# Editing an antibody against mycobacterial signal peptidase I

A loop glutamate, flanked by another glutamate and a proline, was the landmark of this site on signal peptidase I from Mycobacteriaceae. The binder was an antibody Fv. All structures and effects described here were computed, with scoring at the predicted interface, and none was measured.

Target sequence: MSYDIEFWRTEPAEGLNDPNIYRPFKTSSTLSQKVVDFMEEPDVLALAEGYEISDATTGIQLRYTRDAVVIHISYGHKDDPDSVIQTAYAIAKIVEHETGLTGYDPQIEERTGATQRAVEAYRYGIEMTQQVATNS

Starting Fv: VH: QVQLVQSGAEVKKPGASVKVSCKASGYTRLLRRINWVRQAPGQGLEWMGLIIAQYGRANYAQKLQGRVTMTTDTSTSTAYMELRSLRSDDTAVYYCARLLNGKPTSYWGQGTLVTVSS VL: DIQMTQSPSSLSASVGDRVTITCKASQNIIFILGWYQQKPGKAPKRLIYSTSKLESGVPSRFSGSGSGTEFTLTISNLQPEDFATYYCQQYLNQLYTFGQGTKLEIK

This is the structural model for those sequences.
């Protein structure tokens, strides 16, 4: 279970003859460099399709292919939920600028940026995860 | 001051084990990520492995799988590297280092000479 | 494990020269590469991370470039303190590898 941030396209995909193909991002290929520069303890992992950039300090993971981006945030590493959400939302802003995608937070059903509401939702997820671990 | 201080030099026989310590001071985050690197006399740098304390796991160089164990003890702010079944070609200076991917700050221990001879 | 091959293995140069050291990776490492300097009897010192970014306090006469599988370290206007051994290092996938090293000697 993780706190997730999604990224949505605002334009139709090209290549409509293949329903499984999304168009590559229009923006610069510097996304991974900027995210690595921003994270405190980054690692880059090559996946079968795409890359993962993870920060061991915050439990934030950015996964991307040439046409999709997601952020996952672990509940298991958090002593400062406000700082983690601020960091994740800052990374989401980097993604928006580099890809043109729109960041969305499904836990609060809003675009990324509603930091106070996101912190409350993230704290709730931490509490739920700790209650499950304690009861098992 | 921020530093990594390693245990002293050791002389070992083939087949023995050695455990090198690396004590962190001046910055509580030093132990979150520790690399171990060794250098045989007159040779280049050889990466041995990496431990990420928050995950409680280590990644080791393929050559050393099965012979090396890396651990941390947060109560004493100390990282450990144990190398078992020592051979003469394990004679080297062993370094601990905090090396951050994509960040400008790195710290190295002073090195620990381990000599393996009959 | 990803293998890193440096060239040349040794190099002679004079103060004021410009030198280039290359490093080839056995597979694509994007930009996940650093450069280290080591002087005899000392721990290594990282000079460059992320292919081209300088560590704090490293002079601007050091520069790095490359991407994918081929990378270079360039030292312009060599100074006496630059005569040392240089290593590249890849750090993709939490499984790191050093190149075999390049010894830079005074002519």
């Amino acid at each position: 279970m993780s706190y997730d941030i999604e990224f949505w396209r605002t334009e139709p995909a090209e290549g409509l003859n293949d329903p499984n193909i999304y168009r590559p991002f229009k923006t610069s290929s510097t996304l991974s460099q900027k995210v690595v520069d921003f994270m405190e303890e980054p690692d880059v992992l090559a996946l079968a399709e795409g890359y993962e950039i993870s920060d061991a300090t915050t439990g934030i993971q950015l996964r991307y292919t040439r046409d999709a981006v997601v952020i996952h945030i672990s509940y298991g590493h958090k002593d400062d939920p406000d700082s983690v959400i601020q960091t994740a939302y800052a990374i989401a802003k980097i993604v928006e600028h580099e890809t043109g995608l729109t960041g969305y937070d499904p836990q609060i059903e809003e675009r990324t940026g509603a930091t106070q509401r996101a912190v409350e939702a993230y704290r709730y997820g931490i509490e739920m995860t700790q209650q499950v671990a304690t009861n098992s | 001051q921020v530093q990594l201080v390693q245990s002293g030099a050791e002389v070992k026989k083939p087949g023995a084990s050695v455990k090198v310590s690396c004590k962190a001071s001046g910055y509580t985050r030093l132990l979150r990520r520790i690399n171990w690197v060794r250098q045989a006399p007159g040779q280049g740098l050889e990466w041995m492995g990496l431990i990420i304390a928050q995950y409680g796991r280590a990644n080791y160089a393929q050559k050393l799988q099965g012979r090396v164990t890396m651990t941390t003890d947060t109560s004493t702010s100390t990282a450990y590297m144990e190398l078992r079944s020592l051979r003469s070609d394990d004679t080297a200076v062993y370094y601990c280092a905090r090396l951050l991917n994509g960040k400008p700050t790195s710290y190295w221990g002073q090195g620990t000479l381990v000599t393996v001879s009959s | 494990d990803i293998q890193m091959t440096q060239s040349p293995s040794s190099l002679s140069a004079s103060v004021g020269d410009r030198v280039t050291i290359t490093c080839k990776a056995s597979q694509n490492i994007i930009f996940i590469l650093g450069w280290y300097q080591q002087k005899p009897g000392k721990a290594p010192k990282r000079l460059i991370y992320s292919t081209s970014k300088l560590e704090s306090g490293v002079p601007s006469r050091f520069s790095g470039s490359g991407s994918g599988t081929e990378f270079t370290l360039t030292i312009s206007n060599l100074q006496p303190e630059d005569f040392a051994t240089y290593y590249c290092q890849q750090y993709l996938n939490q499984l790191y590898t050093f190149g075999q090293g390049t010894k830079l000697e005074i002519k």

Numbering is sequential along each chain; H: and L: mark the heavy and light chains, and target residues have no prefix. That glutamate, E41, faced heavy-chain arginines, as did its neighbours E40 and D43. The light chain lay against a helix (S32 to D37) and strand residues including V44 and Y51. Each mutant was built on the baseline, the best design so far.

## H:N101Y and L:L92E

H:N101, in CDR-H3, hydrogen-bonded to D43 and the backbone of P42, while L:L92, in CDR-L3, packed against V44. The mutant was far inferior by the score. It could not be placed confidently on the target. A bulky ring beside P42 or a charge against V44 could have been responsible.

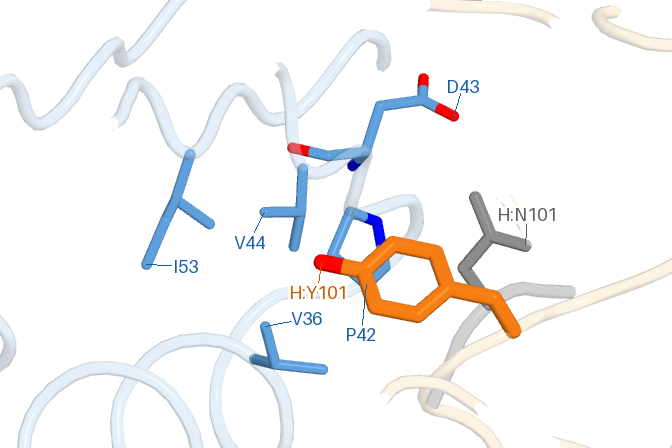
H:N101Y overlaid on the earlier pose near P42 and D43, with the old side chain gray, the new one orange and target residues blue. Dashes in these pictures mark polar contacts in a single prediction; the text goes by what most predictions agree on, which may be fewer bonds.

## H:K103L

H:K103, in CDR-H3, hydrogen-bonded to the backbone of D37 and M39. Leucine was predicted to weaken binding greatly. No reliable pose emerged, perhaps because leucine lacks both an amine for backbone carbonyls and a charge to complement this acidic stretch.

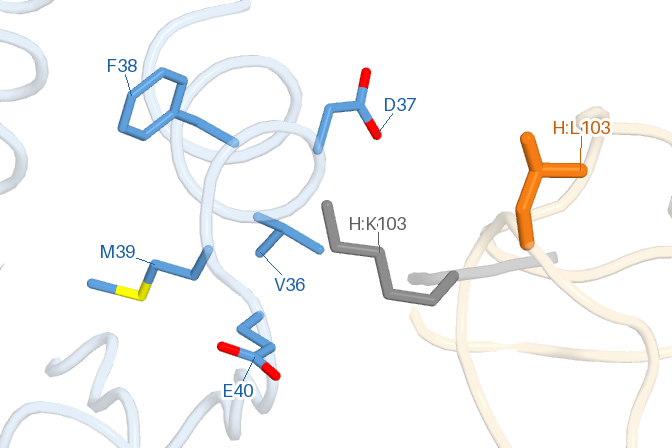
H:K103L overlaid on the earlier pose beside D37, M39 and E40.

## L:F31G

The ring of L:F31, in CDR-L1, rested on helix residues S32 and Q33. With glycine, the modelled interface deteriorated sharply. The binding mode became uncertain, plausibly because a broad packing surface was gone and the loop was more flexible.

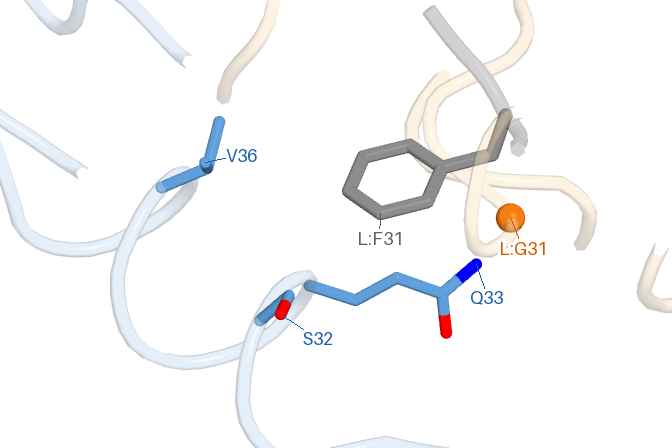
L:F31G with S32, Q33 and V36.

## H:R32L and H:I52L

H:R32, in CDR-H1, lay against E41 and hydrogen-bonded to T57; H:I52, in CDR-H2, only grazed D43 and A56. This pair was predicted to bind much more weakly. No dependable pose was found. Losing a positive charge near the glutamates seemed the likelier cause, though neither edit was tested alone.

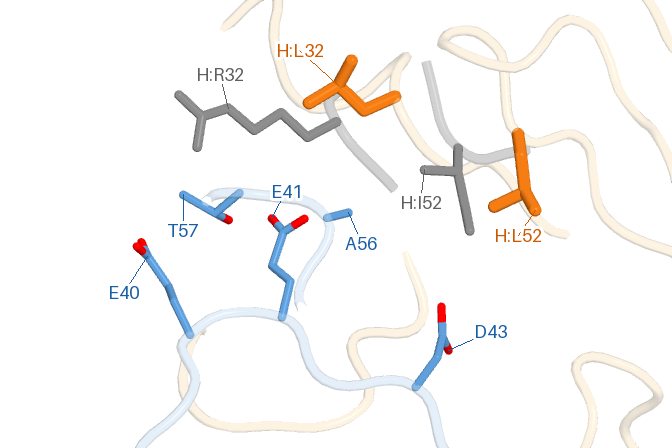
H:R32L and H:I52L near E40, E41, D43, A56 and T57.

## H:R32E and H:I52S

Here the arginine by E41 and T57 became acidic, and the isoleucine near D43 and A56 became small and polar. By the score, the result was inferior. The Fv adopted a different pose, with H:E32 brushing W8, R9, I21 and Y22 and H:S52 making no stable contact. Repulsion from the acidic loop may have contributed.

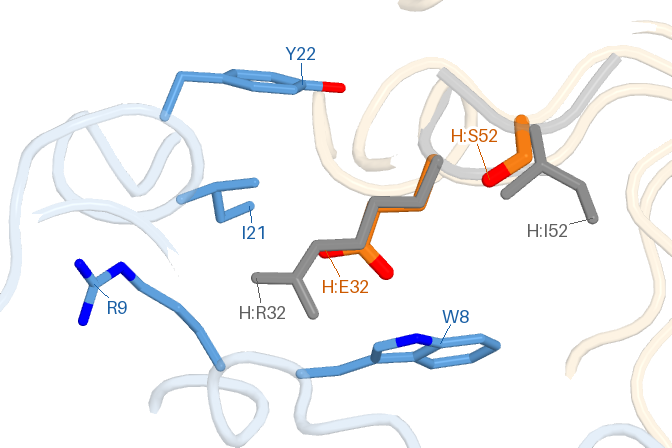
H:R32E and H:I52S near W8, R9, I21 and Y22, with the old binder overlaid on the new pose.

## L:L92D

This edit put aspartate in place of the leucine against V44. Predicted binding weakened severely, and the pose was unresolved. A carboxylate is costly to bury against a nonpolar side chain, suggesting that L:L92E alone might have accounted for the first mutant's result.

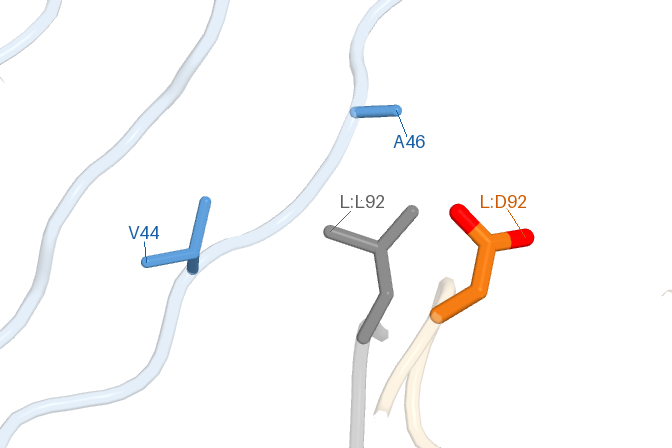
L:L92D overlaid on the earlier pose next to V44 and A46.

## L:I32L

L:I32, in CDR-L1, also packed against V44. Its isomer leucine was predicted to strengthen binding, and the mutant became the baseline. L:L32 kept the V44 contact and L:F31 now reached V36, although H:R32 lost its hydrogen bond to T57 and H:Y55 left H77. Moving the branch point may have let the loop settle better against the helix.

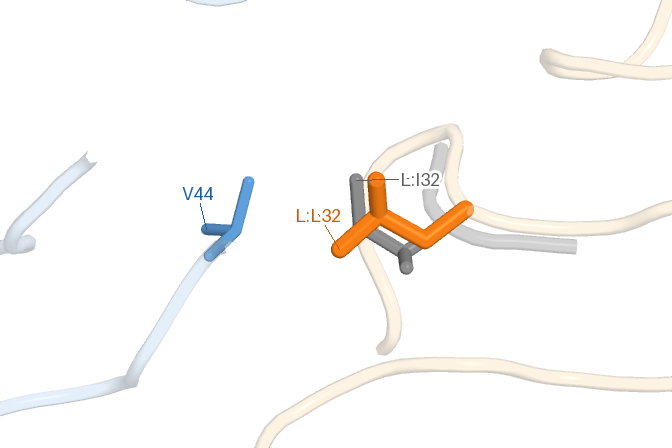
L:I32L beside V44.

## H:R98V

H:R98, at the base of CDR-H3, formed a salt bridge with E41. The modelled interface deteriorated markedly with valine. The pose shifted, H:V98 had no consistent partner, and H:L100 lost its packing on E41. The salt bridge had probably helped hold the loop in position.

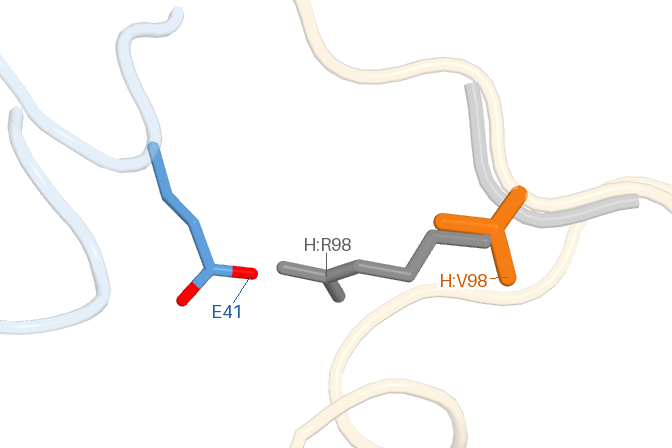
H:R98V with E41.

## H:G102S and L:I30L

H:G102, in CDR-H3, skimmed V36 and D37, and L:I30, in CDR-L1, leaned on Y51. Together the edits were superior by the score, and both entered the baseline. The new residues kept the same contacts, while H:R32 gained a salt bridge with E40 and H:K103 packed on P42. The benefit may have been indirect and could not be assigned to either edit.

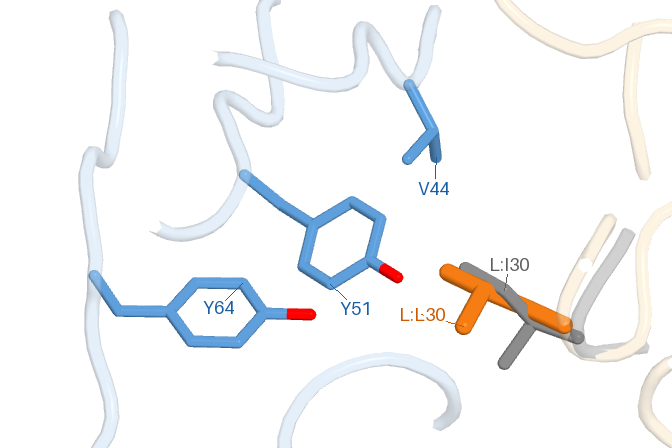
L:I30L with V44, Y51 and Y64.

## H:R98K and L:L30G

H:R98 was paired with E41, and L:L30 sat against Y51. Much weaker binding was predicted for this mutant. It had no trustworthy pose. Lysine kept the charge but lacked arginine's reach and forked hydrogen bonding, while glycine removed the side chain from Y51; either could have mattered.

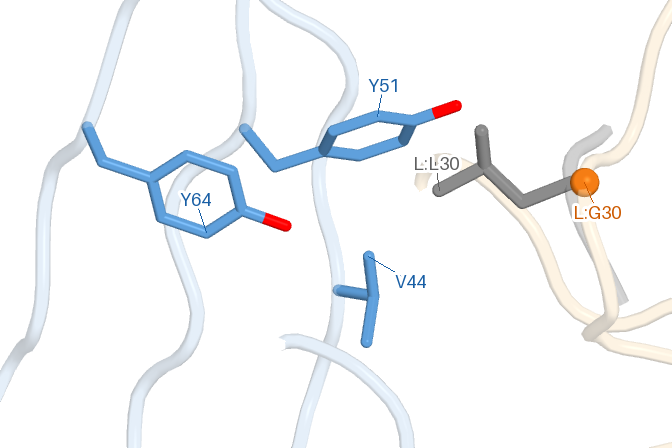
L:L30G with V44, Y51 and Y64.

## L:N93G

L:N93, in CDR-L3, made a backbone-to-backbone hydrogen bond with V44 and also bonded to the backbone of A46. Glycine proved far inferior by the score. The V44 bond survived and H:S102 gained packing on V36, but the A46 bond disappeared, as did the contacts of L:L92 with L45 and H:K103 with P42. The asparagine side chain apparently helped fasten the loop along the strand.

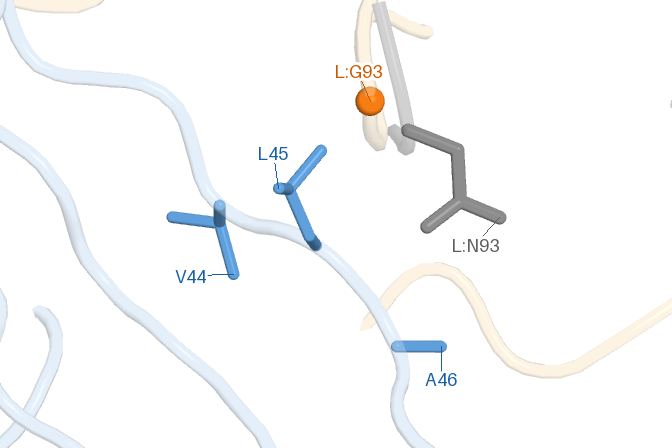
L:N93G alongside V44, L45 and A46.

## H:N101I and L:E55A

H:N101 still hydrogen-bonded to D43 and the P42 backbone; L:E55, in CDR-L2, had no regular target contact. The modelled interface improved, and both edits were carried forward. H:I101 traded those bonds for packing on V36 and P42, while L:A55 remained out of contact. H:R32 packed on T57, H:R33 bonded to the E41 backbone and H:S102 packed on V36, though H:K103 left P42. Isoleucine plausibly suited this nonpolar patch, but removing a negative charge from a binder facing an acidic target may also have helped.

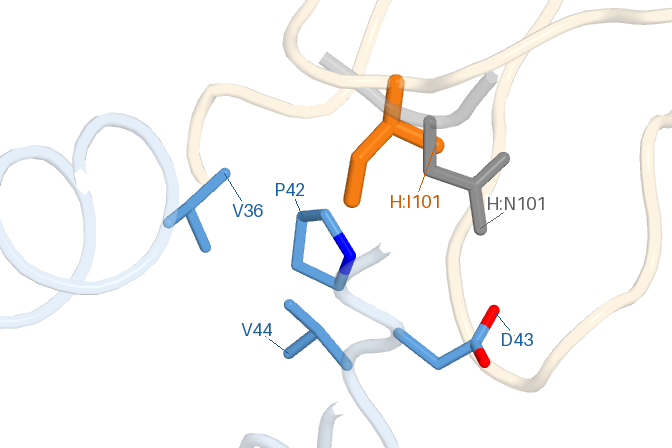
H:N101I among V36, P42, D43 and V44.

## L:L30E and L:L92E

L:L30 packed against Y51, and L:L92 against V44 and L45. The two glutamates were predicted to weaken binding drastically. No convincing pose remained. As with the earlier acidic edits at L:L92, charge against nonpolar strand residues was a likely cause, leaving the share of L:L30E unknown.

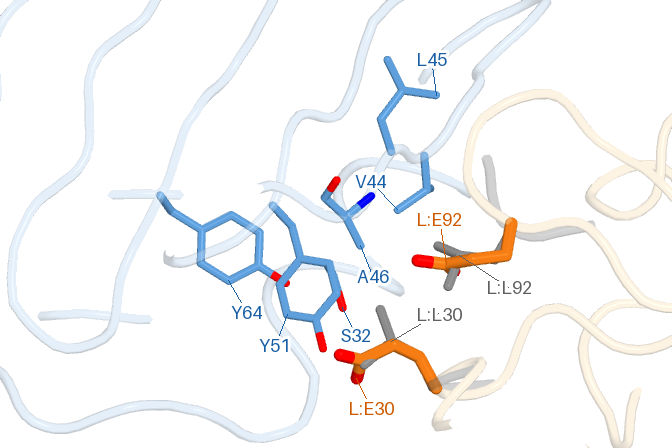
L:L30E and L:L92E overlaid on the earlier pose near V44, L45 and Y51.

## H:S102I

H:S102 rested against V36. With isoleucine, the Fv was predicted to bind more weakly. H:I102 packed on both V36 and P42, but H:R32 lost its E40 salt bridge and T57 packing, and H:K103 came off E40. The larger side chain may have nudged the heavy chain away from the acidic loop.

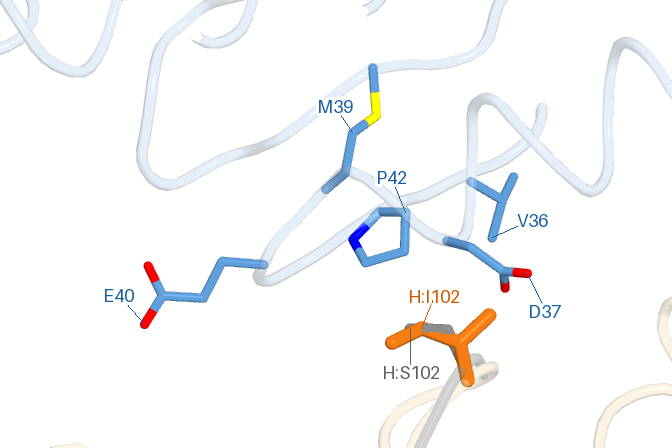
H:S102I with V36, E40 and P42.

## The final design and what the target favored

The best design carried H:N101I, H:G102S, L:I30L, L:I32L and L:E55A. It was far superior to the start by the score, with a confidently predicted interface.

Final Fv: VH: QVQLVQSGAEVKKPGASVKVSCKASGYTRLLRRINWVRQAPGQGLEWMGLIIAQYGRANYAQKLQGRVTMTTDTSTSTAYMELRSLRSDDTAVYYCARLLISKPTSYWGQGTLVTVSS VL: DIQMTQSPSSLSASVGDRVTITCKASQNILFLLGWYQQKPGKAPKRLIYSTSKLASGVPSRFSGSGSGTEFTLTISNLQPEDFATYYCQQYLNQLYTFGQGTKLEIK

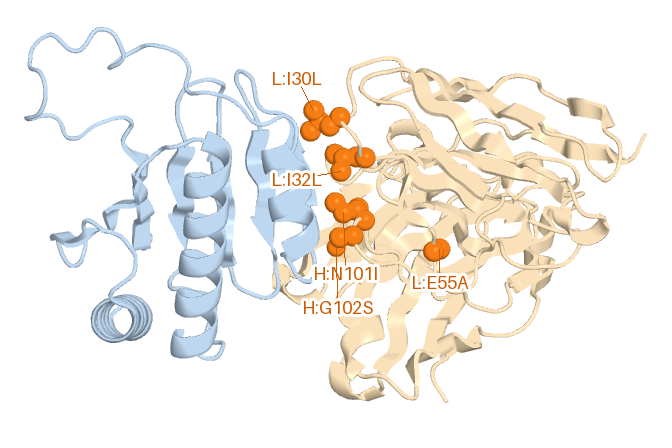
The final complex, with the target pale blue, the binder pale orange and side chains differing from the start as orange spheres.

The predictions favored positive charge around E40, E41 and D43, especially arginine at H:R98 and probably at H:R32, with lysine at H:K103. H:R29 and H:R33 also formed salt bridges there, as did L:K53 with D37, but these went untested.

Beside that acidic loop, the models favored nonpolar packing: L:F31 on the helix, L:L32 and L:L92 on V44, and, on evidence from paired edits only, L:L30 on Y51 and H:I101 on V36 and P42. L:N93 supplied hydrogen bonds to the strand backbone, and a small residue suited H:S102.

The predictions argued against acidic residues facing V44, glycine in place of contacting side chains, removing positive charge near the glutamates, and added bulk at H:S102.